# Mutational analysis of a minibinder against a VanZ like family protein

The target is a VanZ like family protein from Roseobacteraceae, and the sequence used may represent one domain of it. The binding site is a largely hydrophobic surface formed by several helices and a loop rich in proline and glycine, with arginines at one edge.

Target sequence: MTQRITTVLTLALALTIAWGTLSPPGGAGIPWPLSDKQIHALAFCLLVLPLSLTRPASIRWLAPCAFAYGAAIELIQPFVGRSAEWGDLLADGIGIAIGIVPGLIRARLGRAA

Starting binder, 77 residues forming two helices: DAFQRIFRRIFKILFLAVLEHTKEILEEILEELKERRRRARERGNEEEVEEIEEIMEDLEEIKEIVEILEIFIEAAA

Predicted structure:
Amino acid sequence: MTQRITTVLTLALALTIAWGTLSPPGGAGIPWPLSDKQIHALAFCLLVLPLSLTRPASIRWLAPCAFAYGAAIELIQPFVGRSAEWGDLLADGIGIAIGIVPGLIRARLGRAA
Amino acid sequence: DAFQRIFRRIFKILFLAVLEHTKEILEEILEELKERRRRARERGNEEEVEEIEEIMEDLEEIKEIVEILEIFIEAAA
Repeated sequence: MTQRITTVLTLALALTIAWGTLSPPGGAGIPWPLSDKQIHALAFCLLVLPLSLTRPASIRWLAPCAFAYGAAIELIQPFVGRSAEWGDLLADGIGIAIGIVPGLIRARLGRAA
Repeated sequence: DAFQRIFRRIFKILFLAVLEHTKEILEEILEELKERRRRARERGNEEEVEEIEEIMEDLEEIKEIVEILEIFIEAAA
């Protein structure tokens, strides 16, 4: 049950990220207290966070796949009238790096000898 | 405009759902660690007990950070 919920939430967030970043202009200008870079970092942090905790061994695949997903979005953005920005991809990477930390902490338990 | 408002609401809902689910996972892991700590104590393995307690402290701190983030996201418009 927990893993199933984790998978569903991760997929839902990934689709929502794609929707917001690949929609017509205006999606990036969300009026809340976070900058666009902070939203990218938070979104990608939350994208990887639950799976990193439930399946720490998967981090080696999860982190590169999440980063590649962010890169693919940037490559697609010009096709929908948005500019591709390296700063957004950097923010994605920072978010991923932060989001895997709890899973890495849990993984220490499996390495005790 | 209406599209932007709907998108913000969906993002907020998902962010909160992921954070709440993360708290549930952390609580589950902490309960598992309590049982492993008990078994390690029964075996007299003090090194394992200390390591488990260190990880539990780190995960409790992370749970607190998740709770603060939930409050922040809940307050965001």

All structures and effects are computed predictions, with no laboratory measurement behind them. Each mutant is made from, and compared with, the template, meaning the best design so far. Mutations are always in the binder, and target residues are marked as such.

## Helix 1 and its flanking contacts

The first mutant combines F11Y and E51I. F11, in helix 1, lies against target L13, T16 and I17, while E51, in helix 2, only grazes target R108 and A112. The pair leaves the predicted complex about as stable as before. Y11 keeps the same partners and I51 makes no lasting contact, suggesting that the added hydroxyl is simply tolerated.

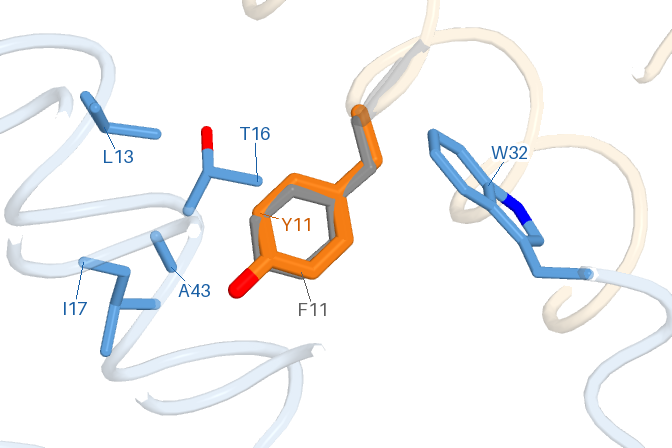
F11Y beside target L13, T16 and I17, with the old side chain in gray, the new one in orange and target residues in blue. In every panel, a dashed line is a polar contact in that particular model; the text goes by what most predictions agree on, which may be fewer bonds.

I10V shortens a side chain resting on target W19, and L69V one that skims target L42. With both in place, the binder is predicted to match the template. V10 gives up W19 and V69 remains marginal, so this contact with the tryptophan appears dispensable.

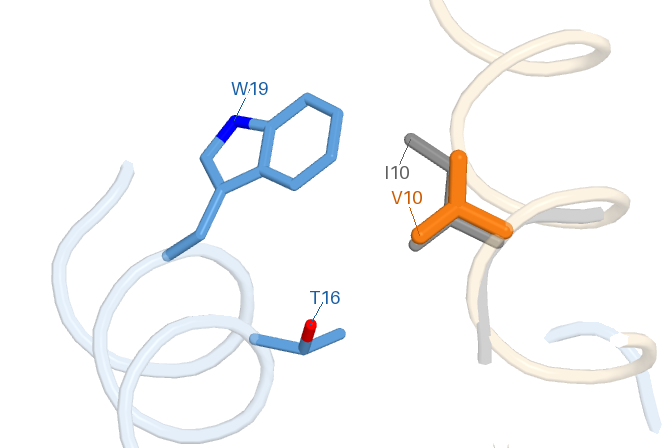
I10V with target T16 and W19.

I29V and I52V each remove one carbon, where I29 meets target L53 and R106 and I52 brushes target L109. Predicted binding stays put. V29 retains only R106, whereas V52 settles against L109, so small losses and gains may cancel.

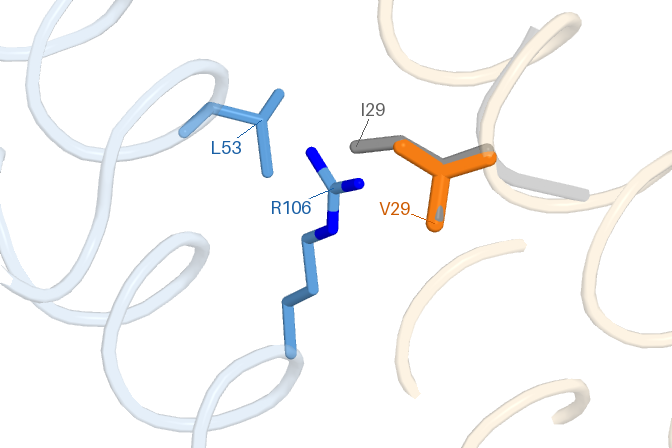
I29V with target L53 and R106.

L26I alters a contact with target L53, and A77S changes the terminal residue, which lightly touches target W32. The model rates the interface about the same. I26 still covers L53, as expected of a similar aliphatic side chain, and S77 stays peripheral, near target P31.

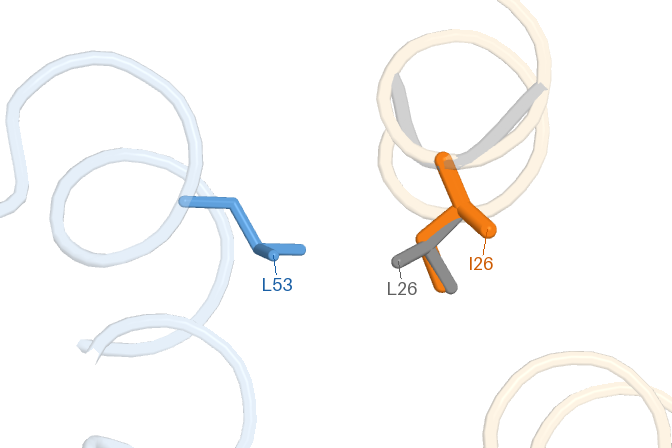
L26I next to target L53.

F3Y modifies a ring lying on target W19, and D58S replaces an aspartate that contacts target I105 and forms a salt bridge with target R108. The computed stability of the complex is essentially unchanged. Y3 disengages and S58 keeps only I105, implying that neither lost interaction is essential here.

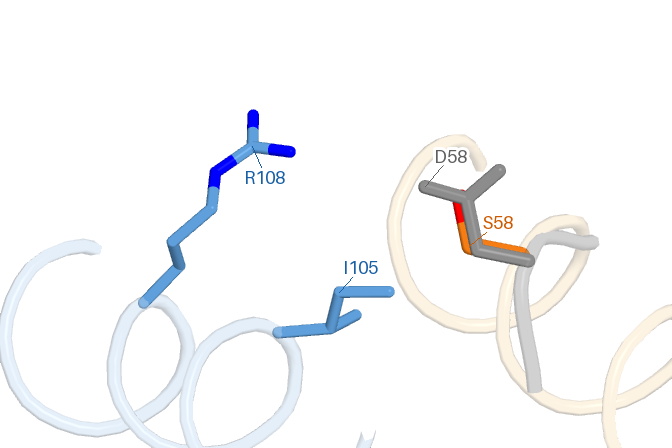
D58S with target I105 and R108.

L19Y and I29T replace aliphatic residues, the first on target L46 and the second on target L53 and R106. This binder is predicted to underperform the template. Y19 has no steady partner, and T29 hydrogen bonds to R106 but leaves L53. Lost hydrophobic packing is a plausible cause, perhaps chiefly at position 19, since V29 also loses L53 without evident cost.

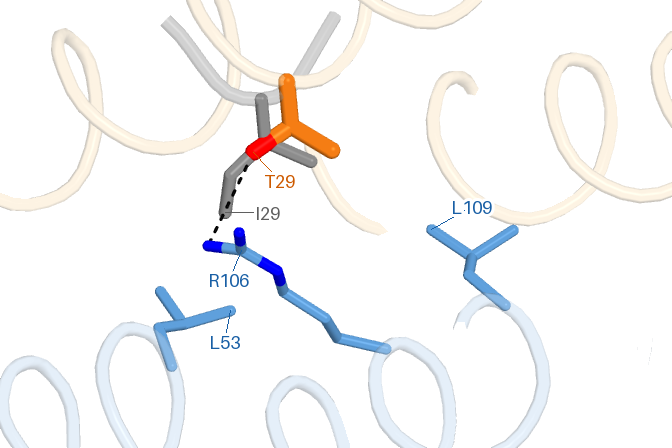
I29T among target L53, R106 and L109.

H21N is paired with I55V. H21 lies against target T2, I5, T6 and L9 and hydrogen bonds to T6, while I55 contacts target R108 and L109. Expected binding holds level. N21 preserves a hydrogen bond to T6 and packing on T6 and L9, which may be sufficient, and V55 sits on target I105 and L109.

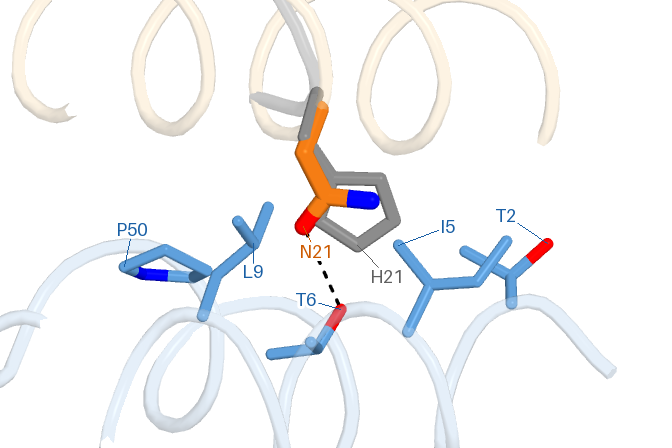
H21N with target T2, I5, T6 and L9.

## The hydrophobic face and its margins

F11L and F15M remove two aromatic rings, F11 from target L13, T16 and I17 and F15 from target L13, W32, L42, A43 and L46. The modelled interface is about as strong as before. L11 meets T16 and W32, and M15 keeps every partner except L13, so nonaromatic hydrophobic residues seem adequate.

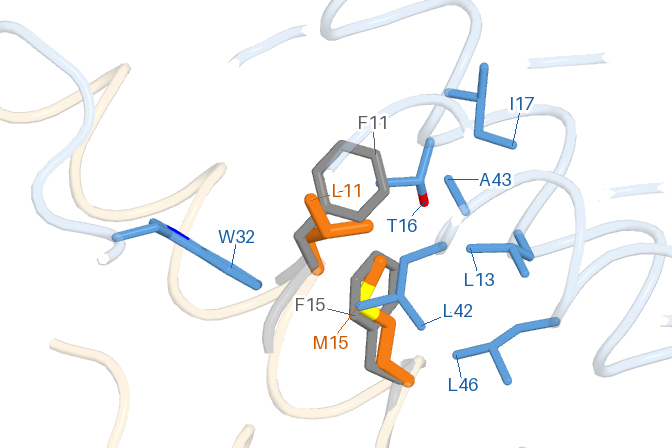
F15M and F11L with target L13, T16, W32, L42, A43 and L46.

F15M next appears with A77P, again replacing the ring among target L13, W32, L42, A43 and L46, along with the alanine at the edge of W32. The combination is predicted to stabilize the complex, and this mutant becomes the template. M15 contacts W32, L42 and L46, P77 grazes target P31, and binder F11 trades target I17 for I39 and A43. Flexible methionine may let the neighbouring ring repack, or proline may stiffen the terminus, but neither mutation is tested alone.

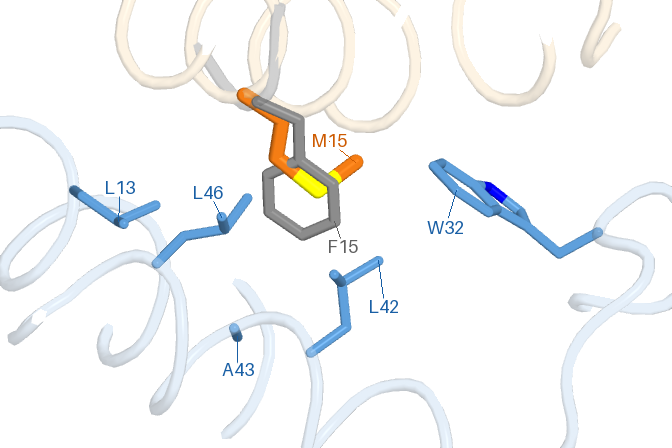
F15M with target L13, W32, L42, A43 and L46.

On the template now carrying M15 and P77, L33I changes a contact with target L109 and I62Y one with target P102. The resulting binder performs on a par with the template in the prediction. I33 keeps L109, and Y62 spreads across target V101, P102 and I105. The contacts do not explain why this wider coverage brings no benefit.

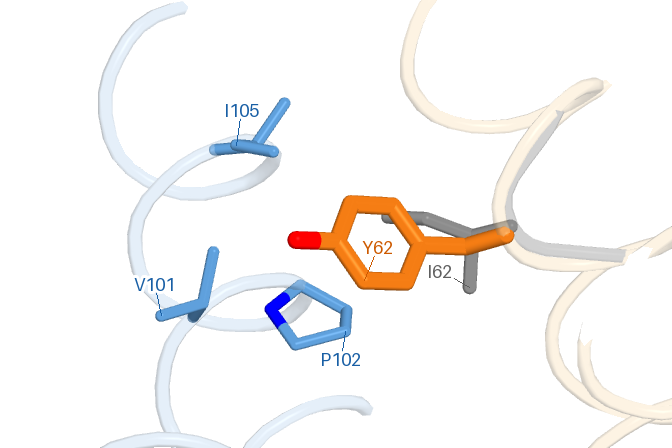
I62Y with target V101, P102 and I105.

I25Q places an amide where isoleucine meets target T2, P50, L53 and T54, and R36K replaces an arginine that touches target L109 and hydrogen bonds to its backbone. Predicted binding goes down. Q25 hydrogen bonds to T54 and the P50 backbone, but K36 disengages and binder H21 loses T2. The new bonds may not repay the cost of burying an amide, although the missing arginine could also matter.

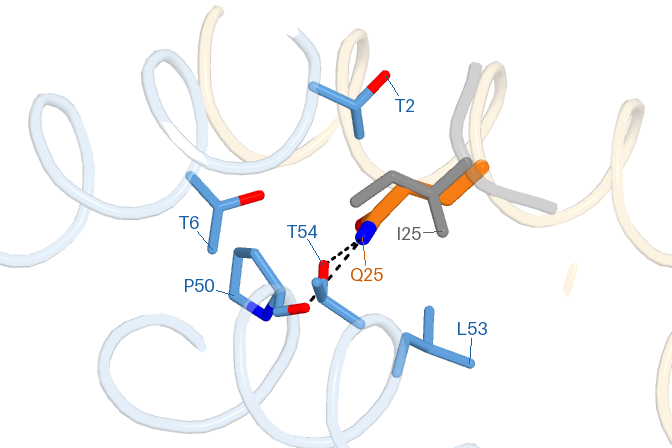
I25Q with target T2, P50, L53 and T54.

V18E puts a carboxylate where valine contacts target L46 and P50, and R36W exchanges the arginine on target L109. According to the model, the interface weakens. E18 reaches target L9, L13 and P50 and hydrogen bonds to the backbone of target T10, while W36 keeps L109 without the hydrogen bond. Burying charge among leucines is probably costly, though the two effects cannot be separated.

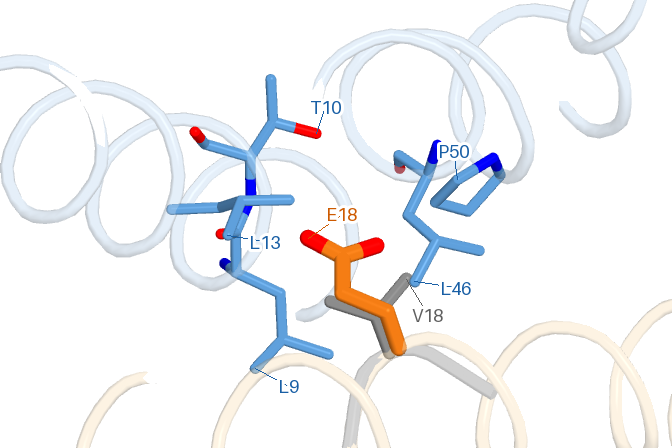
V18E with target L9, T10, L13, L46 and P50.

H21L replaces the histidine, which in this template hydrogen bonds to target T2 and T6, and L33Y enlarges a residue on target L109. The mutant is predicted to fall short of the template. L21 lies against target I5, T6, L9 and P50, and Y33 adds a hydrogen bond to the backbone of target R106. Given the earlier tolerance of asparagine, lost hydrogen bonding at position 21 is a likely cause, although the bulk of Y33 may contribute.

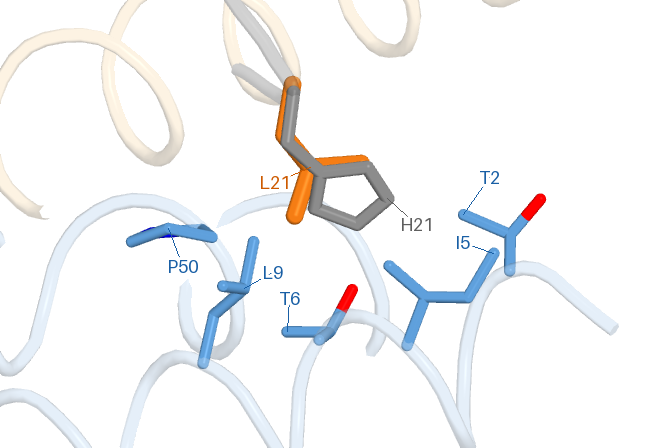
H21L with target T2, I5, T6, L9 and P50.

F11V and L14I introduce β-branched residues where F11 contacts target L13, T16, W32, I39 and A43 and L14 contacts target A12 and L13. The predicted complex is about equally stable. I14 keeps both partners, V11 meets target T16, I30 and W32, and binder M15 picks up A43, which may compensate for the missing ring.

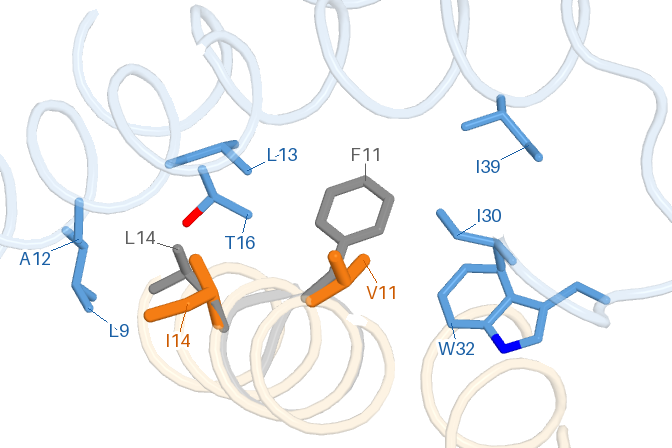
F11V and L14I with target A12, L13, T16, I30, W32 and I39.

I25G deletes the side chain facing target T2, P50, L53 and T54, and E32Q neutralizes a residue just within reach of target R106. In the model, this binder keeps pace with the template. G25 and Q32 make only faint contact, while binder I29 takes up L53. Bulk at position 25 thus seems unnecessary.

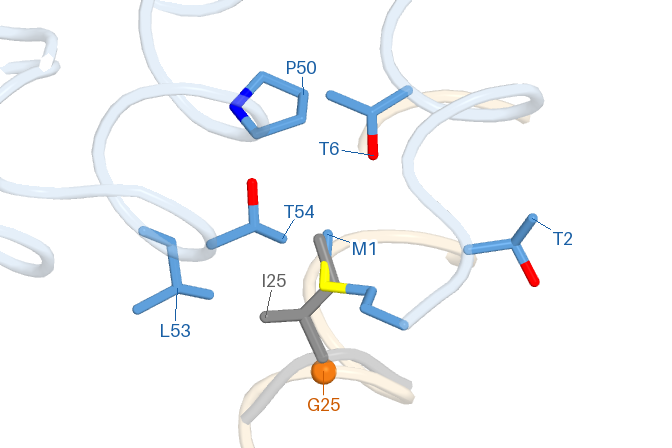
I25G with target T2, P50, L53 and T54.

F11Q and I25E make two hydrophobic positions polar, the first among target L13, T16, W32, I39 and A43 and the second among target T2, P50, L53 and T54. Predicted binding drops sharply. The binder cannot be placed reliably, so no new contacts can be assigned. Both positions accept smaller residues, which points to the cost of burying polar or charged groups more than to lost size.

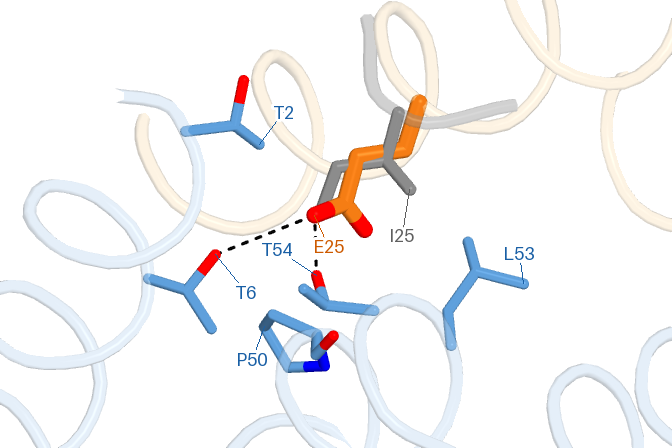
I25E with target T2, T6, P50, L53 and T54.

## The arginine edge and surrounding contacts

E28D shortens a glutamate that brushes target T2, and L59F enlarges a leucine on target I105. The mutations leave the computed stability much as it was. D28 has no steady partner and F59 adds target R106, a gain perhaps offset as binder I55 and D58 lose target R108 and I105, respectively.

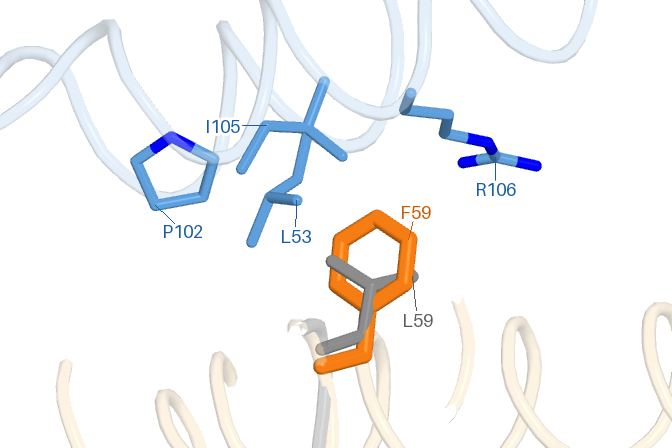
L59F with target L53, P102, I105 and R106.

L19K replaces the leucine on target L46, and E32N the glutamate loosely adjoining target R106. The binder is expected to do worse than the template. Neither new residue holds a contact. Since position 32 tolerates glutamine and both mutants lacking L19 fare worse, loss of that leucine is the likelier cause.

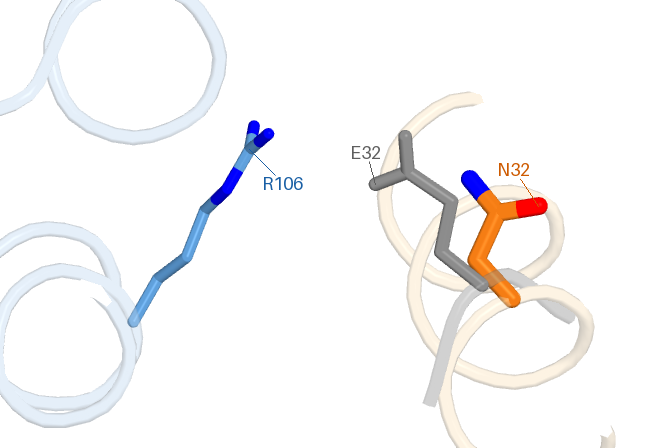
E32N near target R106.

D58E lengthens an aspartate that touches only target I105 in this template, and A76L enlarges an alanine that scarcely reaches target P33. The model predicts a much stronger interface, and the mutant becomes the template. E58 keeps I105 and forms a salt bridge with target R108, L76 lies against target W32 and P33, and binder R8 gains target I30. Longer side chains plausibly secure two separate edges of the site, though their individual shares are unknown.

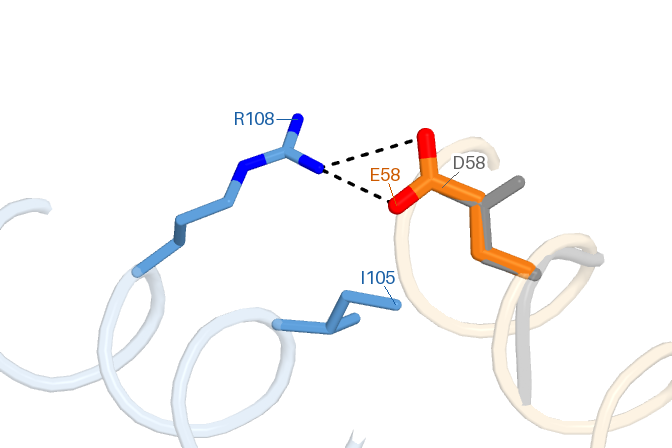
D58E with target I105 and R108.

## The whole interface

The best design carries F15M, D58E, A76L and A77P. It is predicted to bind far better than the starting design, and its interface is modelled with confidence.

Final sequence: DAFQRIFRRIFKILMLAVLEHTKEILEEILEELKERRRRARERGNEEEVEEIEEIMEELEEIKEIVEILEIFIEALP

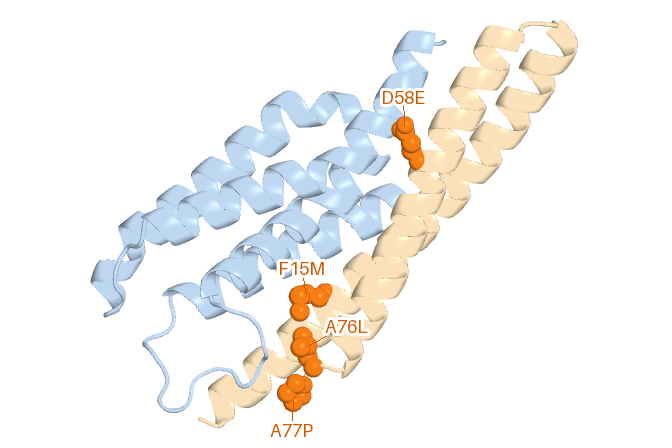
The final complex, with the target in pale blue, the binder in pale orange and side chains that differ from the start as orange spheres.

The predictions favor a nonpolar stripe along binder helix 1, formed by positions 11, 14, 15, 18 and 19, with a hydrogen-bonding residue such as histidine or asparagine at 21 facing target T6. They also favor methionine at 15 together with proline at 77 and, most strongly, glutamate at 58 reaching target R108 together with leucine at 76 against target W32 and P33. Size appears flexible at 11 and 25, and conservative aliphatic exchanges at 10, 14, 26, 29, 33 and 55 make little difference.

Because the mutations come in pairs, individual liabilities are inferred. The predictions disfavor charged or amide side chains at 11, 18 and 25, tyrosine or lysine in place of L19, loss of hydrogen bonding at 21, and possibly replacement of R36. On this surface, they favor keeping hydrophobic contacts over exchanging them for new hydrogen bonds.